Mutations in an antibody Fv against a Pedobacter DUF6706 protein

The target was a DUF6706 family protein from Pedobacter, or possibly one domain of it.

Target sequence: MTIGNYIKSKLNKFQFSIEDAELEAELINQDLSAATEYTKDHLIPIKKVLISIIPELLLAPDISEGDFSIKYKVDGIKAYYSLLCNDTGLPDIYNPSQDAIVDRSDIW

Its site comprised helices and adjoining loops, rich in acidic side chains mixed with neutral polar and hydrophobic ones. The binder was an antibody Fv with heavy (HC) and light (LC) chains.

Starting design: VH: EVQLLESGGRLVQPGGSLTLSCAASGFTFGDRGMSWLRQAPGKGLEWVSGIFSDGSRTYYAASVKGRFTISRDNSKNTLYLQMNSLTADDTAVYYCAKGGEQLRGIAYLAYWGQGTLVTVSS VL: DIQMTQSPSTLSASVGDRVNITCRASQSVRRSLAWYQQKPGKAPKFLMYKGSYLDTGVPSRFSGSGSGTEFTLTISSLQPDDFATYYCQHVLKPPFTFGQGTKVEIK

Backbone model:
Amino acid sequence: MTIGNYIKSKLNKFQFSIEDAELEAELINQDLSAATEYTKDHLIPIKKVLISIIPELLLAPDISEGDFSIKYKVDGIKAYYSLLCNDTGLPDIYNPSQDAIVDRSDIW
Amino acid sequence: EVQLLESGGRLVQPGGSLTLSCAASGFTFGDRGMSWLRQAPGKGLEWVSGIFSDGSRTYYAASVKGRFTISRDNSKNTLYLQMNSLTADDTAVYYCAKGGEQLRGIAYLAYWGQGTLVTVSS
Amino acid sequence: DIQMTQSPSTLSASVGDRVNITCRASQSVRRSLAWYQQKPGKAPKFLMYKGSYLDTGVPSRFSGSGSGTEFTLTISSLQPDDFATYYCQHVLKPPFTFGQGTKVEIK
């Protein structure tokens, strides 16, 4: 399974998708390519890519239109996003507990 | 302590060639994407080129594509920029740079060298 | 390629002033934007990523906002150390182009 397919599979479980060009852009910022075979050494960088992607997906205009199925999707992927932030130590922008004083370049 | 040290900048005639080096220390070089950037005297910043940690992918600004080649030797902790067909527009201070600890790729450049000056003049 | 345009090109301000610098992209870069500070004769200093997240040691008087095509860097109370040139850079996809810069000068 490639890194690209691994990430798309994770998003698809929450009924979200990403364009290949956008995925590749986010992967470049983590020294990754979508065509590379997934290994356990990619897990932490991939979680950081997902943390970067999910807020972008939630900016889509159809998210703000308010369908019951849309709200369920949004709640589900925000819960997943929270788990990713906890696993990596990165701040959850939808549930900030307090202003961070720590080095944010180490987080992102 | 992260250190990046560019070298090889000098006066070159138009049409000439030059290779820049960037010596890296204080981090695991082979785990990081690297970038070259430049700044002409009195002008703004320009991103020039980037390379993946394993050298498998390279990227170039349109202004240098086909003339410049980025490369790296991970056994020597060194980044290179081969510059061919130089023109006056290539006159600049050249920087090598890398991302912070959490940003392993070729963007969000938290660490920069001091720069090396390339002058292209007859 | 995505073009980045900053405004103003030069800004004169006094210590204590609130300063806003605008960066506009020719197409949406979503939140994929970096800000840098540069003083004469020095390499650029990275300030923030994703348009708003501060790098280590960047004072809290710096803040960023925006997404898509328009971004703002704000300095809430300008300090003597903040007189410098500021650059935005998109990082959506290579090539990662910069704005032309905004010089913040002492009035």

Numbering is sequential along each chain, and residues without HC or LC belong to the target. All structures and effects on binding came from computation, and nothing was measured. Each trial was compared with the working design, the best obtained up to that point.

Trial 1. HC p.Gly105Glu was paired with LC p.Leu54Pro. The CDR-H3 glycine had formed a backbone hydrogen bond with Asn29, while the leucine only grazed the target's tail. The variant was predicted to grip far more loosely than the working design. No reliable complex emerged. Either substitution could have distorted its loop by restricting the backbone.

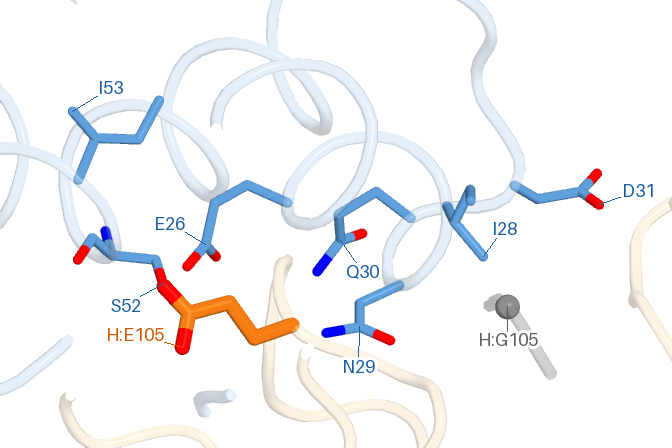
HC p.Gly105Glu overlaid on the earlier pose near target Ile28, Asn29 and Gln30, with the old residue gray, the new one orange and the target blue. The close-ups each come from a single predicted structure, whose polar contacts are dashed; a bond that most other predictions lack is treated as absent in the text.

Trial 2. HC p.Phe52Gln and LC p.Tyr53Phe replaced aromatics that lay against Asp31 and Leu32, and against Arg104 and Trp108, respectively. The predicted consequence was weakened binding. HC Gln52 retained only Asp31, and LC Phe53 only Trp108. Losing hydrophobic cover over Leu32 was a plausible, though unisolated, cause.

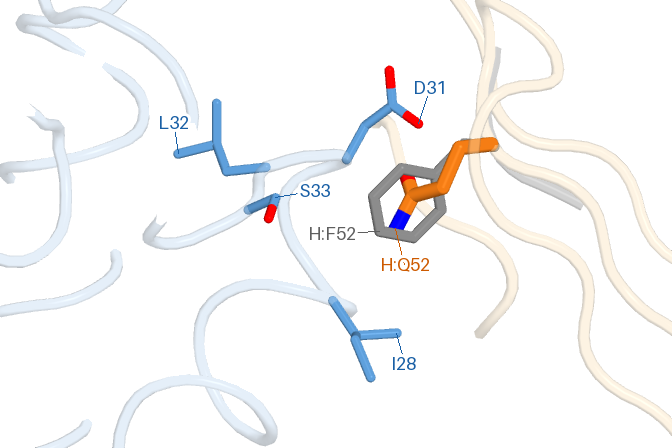
HC p.Phe52Gln beside target Ile28, Asp31 and Leu32.

Trial 3. LC p.Arg30Tyr altered a CDR-L1 residue that formed a salt bridge with Glu22. The expected effect on affinity was beneficial, and the mutation was kept. The tyrosine rested against Glu19 and Glu22, and LC Leu92 reached Ala21, although two contacts with the target's tail disappeared. Broader packing apparently outweighed an ion pair.

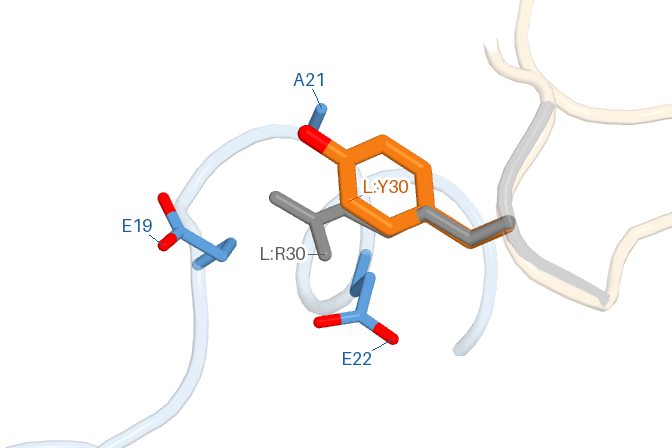
LC p.Arg30Tyr near target Glu19, Ala21 and Glu22, with the old binder overlaid on the new pose.

Trial 4. HC p.Gly105Asp accompanied LC p.Tyr53Trp. The glycine had bonded to the Asn29 backbone, and the tyrosine now donated a hydrogen bond to Glu56. The variant behaved in the model as a severely compromised binder. It had no dependable pose. Suspicion again fell on replacing HC Gly105, though the bulkier tryptophan could have contributed.

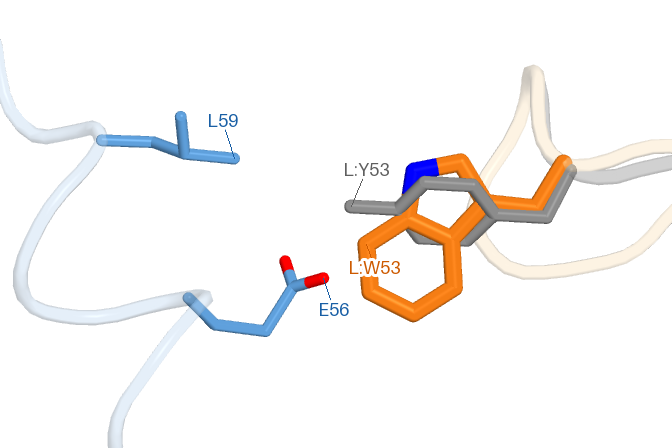
LC p.Tyr53Trp overlaid on the earlier pose near target Glu56 and Leu59.

Trial 5. HC p.Arg57Leu changed a CDR-H2 residue that touched and hydrogen-bonded to Ser33. Predicted affinity went sharply down. The binder could not be placed with confidence. A long, positively charged side chain probably suited this polar edge of an acidic target better than a hydrophobic one.

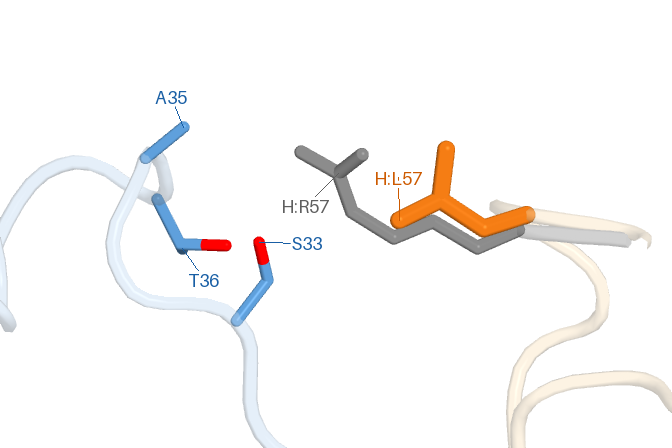
HC p.Arg57Leu overlaid on the earlier pose near target Ser33, Ala35 and Thr36.

Trial 6. HC p.Ser53Lys was combined with LC p.Leu92Arg. The serine had bonded to Asp31 through backbone and side chain, and the leucine had contacted Ala21. With both mutations made, the modelled grip was much looser. No credible pose remained. Long charged side chains may have fitted poorly at either position, despite the acids nearby.

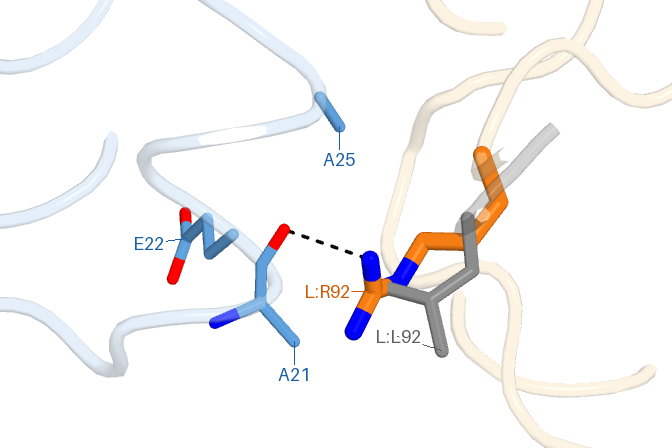
LC p.Leu92Arg beside target Ala21, Glu22 and Ala25.

Trial 7. HC p.Leu103Phe and HC p.Ala107Gly changed CDR-H3 residues that both brushed Asn29, the leucine also skimming Gln30. The computed consequence was strengthened binding, and both were carried forward. HC Phe103 made only light contact, but new hydrogen bonds linked the HC Gly107 backbone to Asn29, the HC Glu101 backbone to Lys48, and LC Tyr30 to Glu19. The loop may have settled more favorably, though neither mutation could be credited alone.

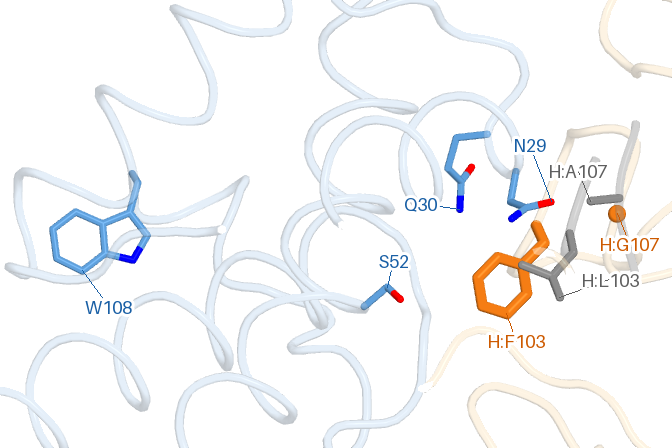
HC p.Leu103Phe and HC p.Ala107Gly near target Asn29, Gln30 and Ser52.

Trial 8. LC p.Ser32Phe and LC p.Gly51Ala replaced a serine that scarcely reached Ala25 and a glycine with no steady target contact. The predicted effect on affinity was favorable, and both joined the working design. LC Phe32 spread across Glu22, Ala25 and Glu26, while LC Ala51 stayed off the target. Filling space over this helix plausibly offset the loss of the HC Gly107 bond and of HC Ile106 packing on Ile28, although the mutations were not tested separately.

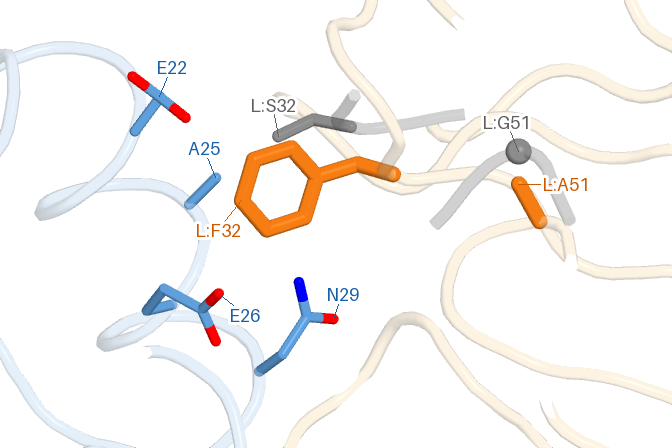
LC p.Ser32Phe and LC p.Gly51Ala, shown with target Glu22, Ala25 and Glu26.

Trial 9. LC p.Arg31Gly removed a side chain that lay against Glu56 and Leu59 and formed a salt bridge with the former. The variant was modelled as equivalent to the working design and was not adopted. The glycine made no stable contact, while LC Tyr53 gained one with Pro55. The salt bridge was perhaps worth little, or the new packing compensated.

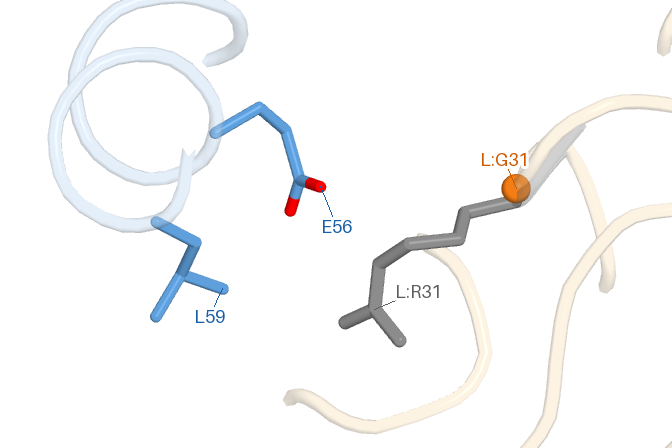
LC p.Arg31Gly opposite target Glu56 and Leu59.

Trial 10. HC p.Ser53Tyr and LC p.Tyr53Leu replaced hydrogen-bond partners of Asp31 and Glu56, respectively. Predicted affinity stayed flat, and the working design was unchanged. HC Tyr53 kept the backbone bond to Asp31 and packed against it, whereas LC Leu53 lost contact. New heavy-chain bonds to Gln30 and Asp31 may have balanced the two lost side-chain bonds.

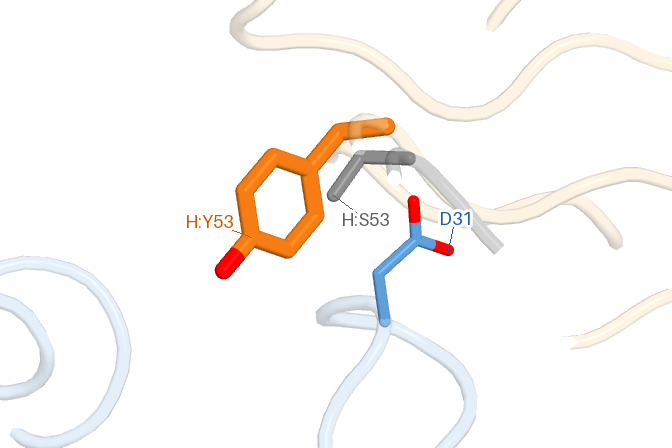
HC p.Ser53Tyr beside target Asp31.

Trial 11. HC p.Gly105Pro and LC p.Phe32Val altered the backbone partner of Asn29 and the ring covering Glu22, Ala25 and Glu26. The resulting grip was predicted to be far looser. The pose shifted, the proline touched Asn29 without bonding to it, and the valine reached only Ala25. Hydrogen bonds to Glu19 and Lys48 also vanished. Proline lacks a backbone NH and valine covers less surface, so both could have contributed.

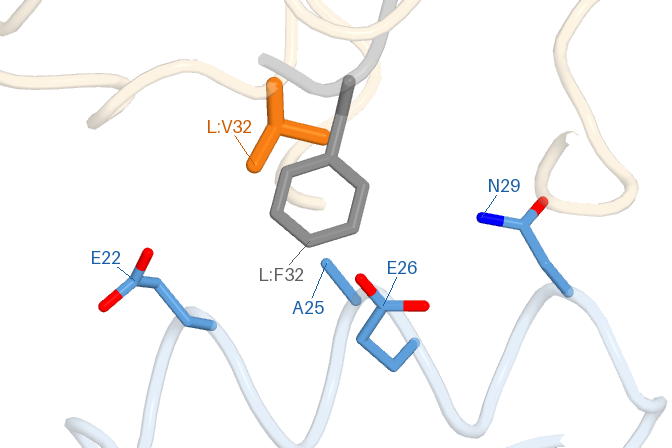
LC p.Phe32Val beside target Glu22, Ala25 and Glu26.

Trial 12. HC p.Phe52Glu was made with LC p.Tyr30Trp. The phenylalanine had covered Ile28, Asp31 and Leu32, and the tyrosine had bonded to Glu19 while resting on Ala21 and Glu22. The expected consequence was greatly weakened binding. No convincing complex formed. Glutamate probably suited neither the hydrophobic patch nor Asp31, and tryptophan lacked the tyrosine's hydroxyl.

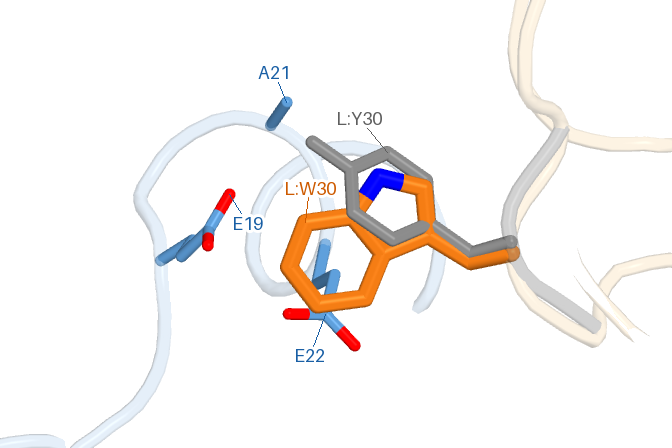
LC p.Tyr30Trp overlaid on the earlier pose near target Glu19, Ala21 and Glu22.

Trial 13. HC p.Gly33Asn and LC p.Val91Ala changed a CDR-H1 glycine that grazed Asp31 and a CDR-L3 valine that held Asn29 by packing and a backbone hydrogen bond. The computed effect on affinity was strongly detrimental. HC Asn33 bonded to Asp31, but LC Ala91 lost Asn29, and heavy-chain contacts with Asn29, Leu32 and Lys48 disappeared. Crowding near Asp31, reduced support for Asn29, or both could have been responsible.

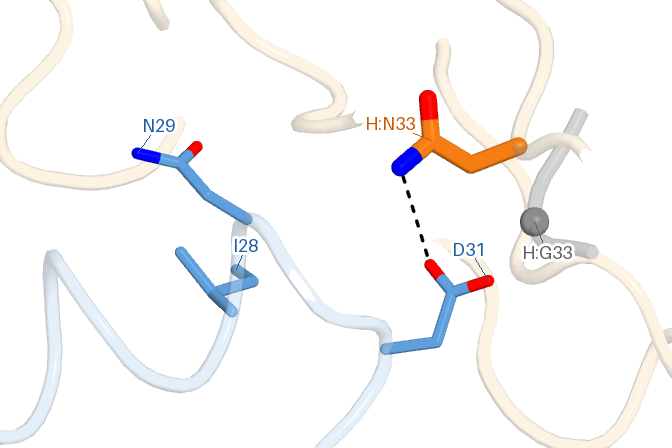
HC p.Gly33Asn near target Ile28, Asn29 and Asp31.

Trial 14. HC p.Gly105Asn alone replaced the glycine bonded to the Asn29 backbone. The variant was predicted to be a much poorer binder. The asparagine kept that bond and added packing and another bond to Asn29, while LC Val91 lost its packing there. The contacts did not explain so large a decline; the loop may have needed a backbone shape most accessible to glycine.

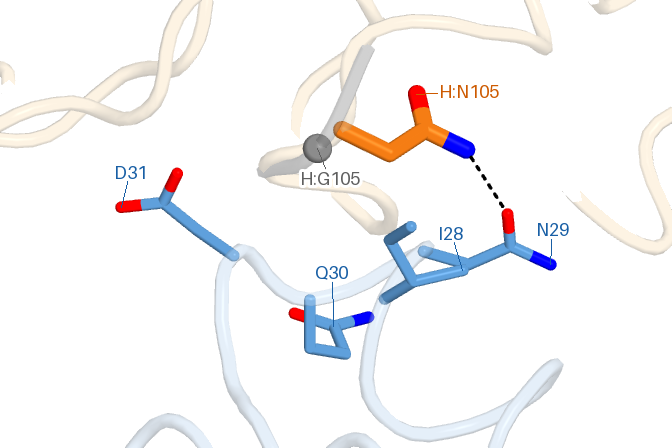
HC p.Gly105Asn among target Ile28, Asn29, Gln30 and Asp31.

Trial 15. HC p.Gly33Glu added a side chain where glycine had only skimmed Asp31. Modelled affinity dropped steeply. No trustworthy pose was found. Because neutral asparagine had also appeared in a poor variant, lack of room was a likely reason, perhaps compounded here by repulsion from Asp31.

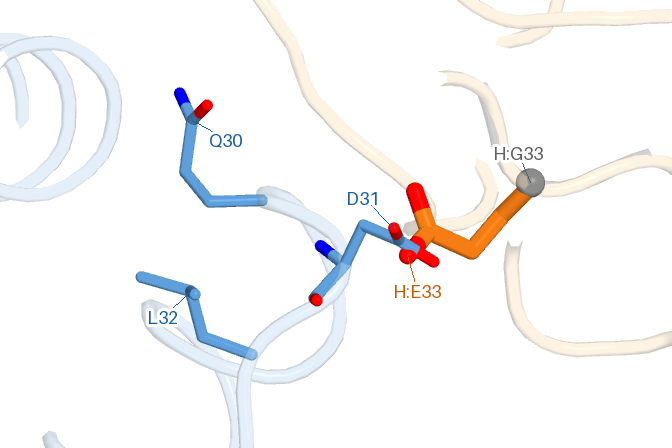
HC p.Gly33Glu overlaid on the earlier pose near target Gln30, Asp31 and Leu32.

Trial 16. HC p.Arg104Tyr accompanied LC p.Leu92Asn. The arginine had bonded to the Asn29 backbone and lain against Gln30 and Pro45, near the like-charged Lys48; the leucine had brushed Ala21, Ala25 and Ile28. The variant was expected to grip about as tightly as the working design, which was retained. HC Tyr104 kept only Gln30, LC Asn92 remained marginal, and HC Ile106 regained Ile28. Relief of charge repulsion may have offset the lost contacts.

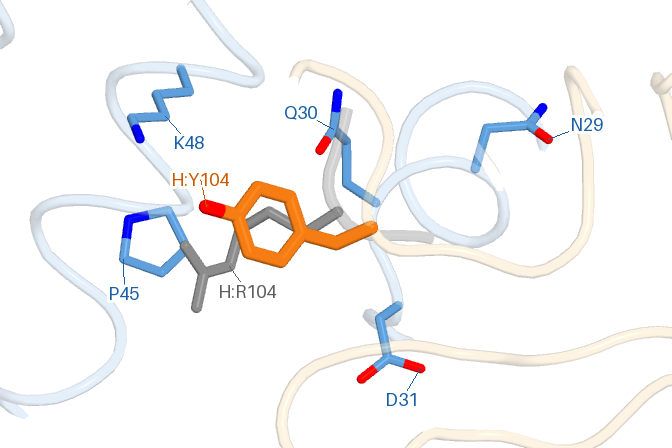
HC p.Arg104Tyr near target Asn29, Gln30, Pro45 and Lys48.

Trial 17. HC p.Arg104Gly and HC p.Gly105Phe replaced both CDR-H3 partners of the Asn29 backbone, including the side chain touching Gln30 and Pro45. The predicted consequence was weaker binding. Both backbone bonds were lost. HC Phe105 lay across Ile28, Asn29 and Gln30, apparently displacing LC Val91 and LC Phe96. The new neighboring glycine may have made this less damaging than other replacements of HC Gly105.

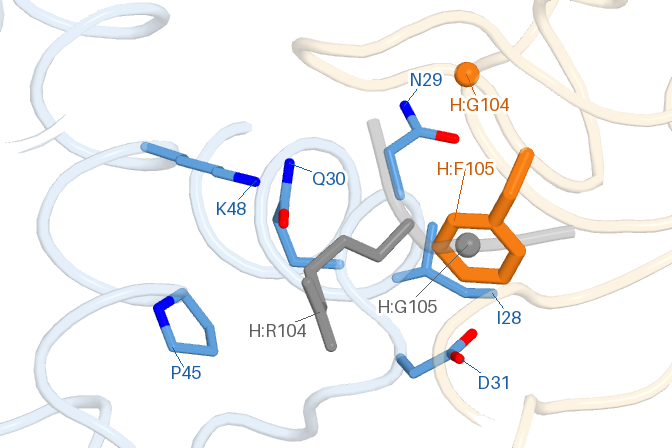
HC p.Arg104Gly and HC p.Gly105Phe near target Ile28, Asn29 and Gln30.

Trial 18. HC p.Ser53Ala and HC p.Arg57Lys changed residues hydrogen-bonded to Asp31 and Ser33, respectively. No effect on affinity was expected, and neither was kept. The alanine preserved the backbone bond to Asp31, while the lysine hardly reached Ser33. Set against the leucine of trial 5, this suggested that charge or polarity at HC position 57 mattered more than its hydrogen bond.

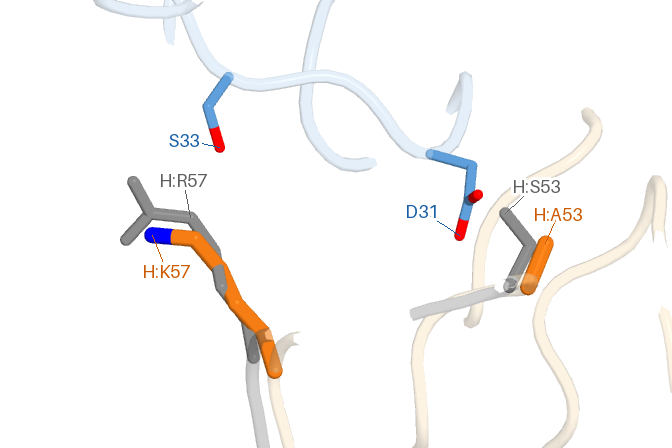
HC p.Ser53Ala and HC p.Arg57Lys beside target Asp31 and Ser33.

The best design came from trial 8 and carried HC p.Leu103Phe, HC p.Ala107Gly, LC p.Arg30Tyr, LC p.Ser32Phe and LC p.Gly51Ala. It was predicted to bind far better than the starting design, with a confidently modelled interface.

Final design: VH: EVQLLESGGRLVQPGGSLTLSCAASGFTFGDRGMSWLRQAPGKGLEWVSGIFSDGSRTYYAASVKGRFTISRDNSKNTLYLQMNSLTADDTAVYYCAKGGEQFRGIGYLAYWGQGTLVTVSS VL: DIQMTQSPSTLSASVGDRVNITCRASQSVYRFLAWYQQKPGKAPKFLMYKASYLDTGVPSRFSGSGSGTEFTLTISSLQPDDFATYYCQHVLKPPFTFGQGTKVEIK

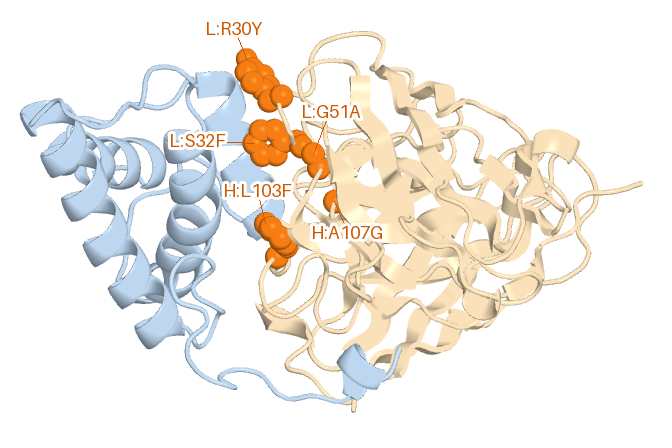
The final complex, with the target pale blue, the binder pale orange and side chains differing from the start as orange spheres.

The predictions favored a binder centered on Asn29, held by backbone bonds from HC Arg104, HC Gly105 and LC Val91, with HC Phe52 covering Ile28 and Leu32. Along the acidic stretch from Glu19 to Glu26, they favored aromatic packing from tyrosine at LC 30 and, less directly shown, phenylalanine at LC 32. HC 57 appeared to need a long basic side chain. The salt bridge from LC Arg31 and the side-chain bonds from HC Ser53 and LC Tyr53 seemed dispensable.

The predictions argued most clearly against replacing the glycines at HC 33 and HC 105, even when this added contacts, and against leucine at HC 57. Paired mutations also cautioned against polar residues at HC 52, smaller ones at LC 32 or LC 91, and adding positive charges at HC 53 and LC 92 together.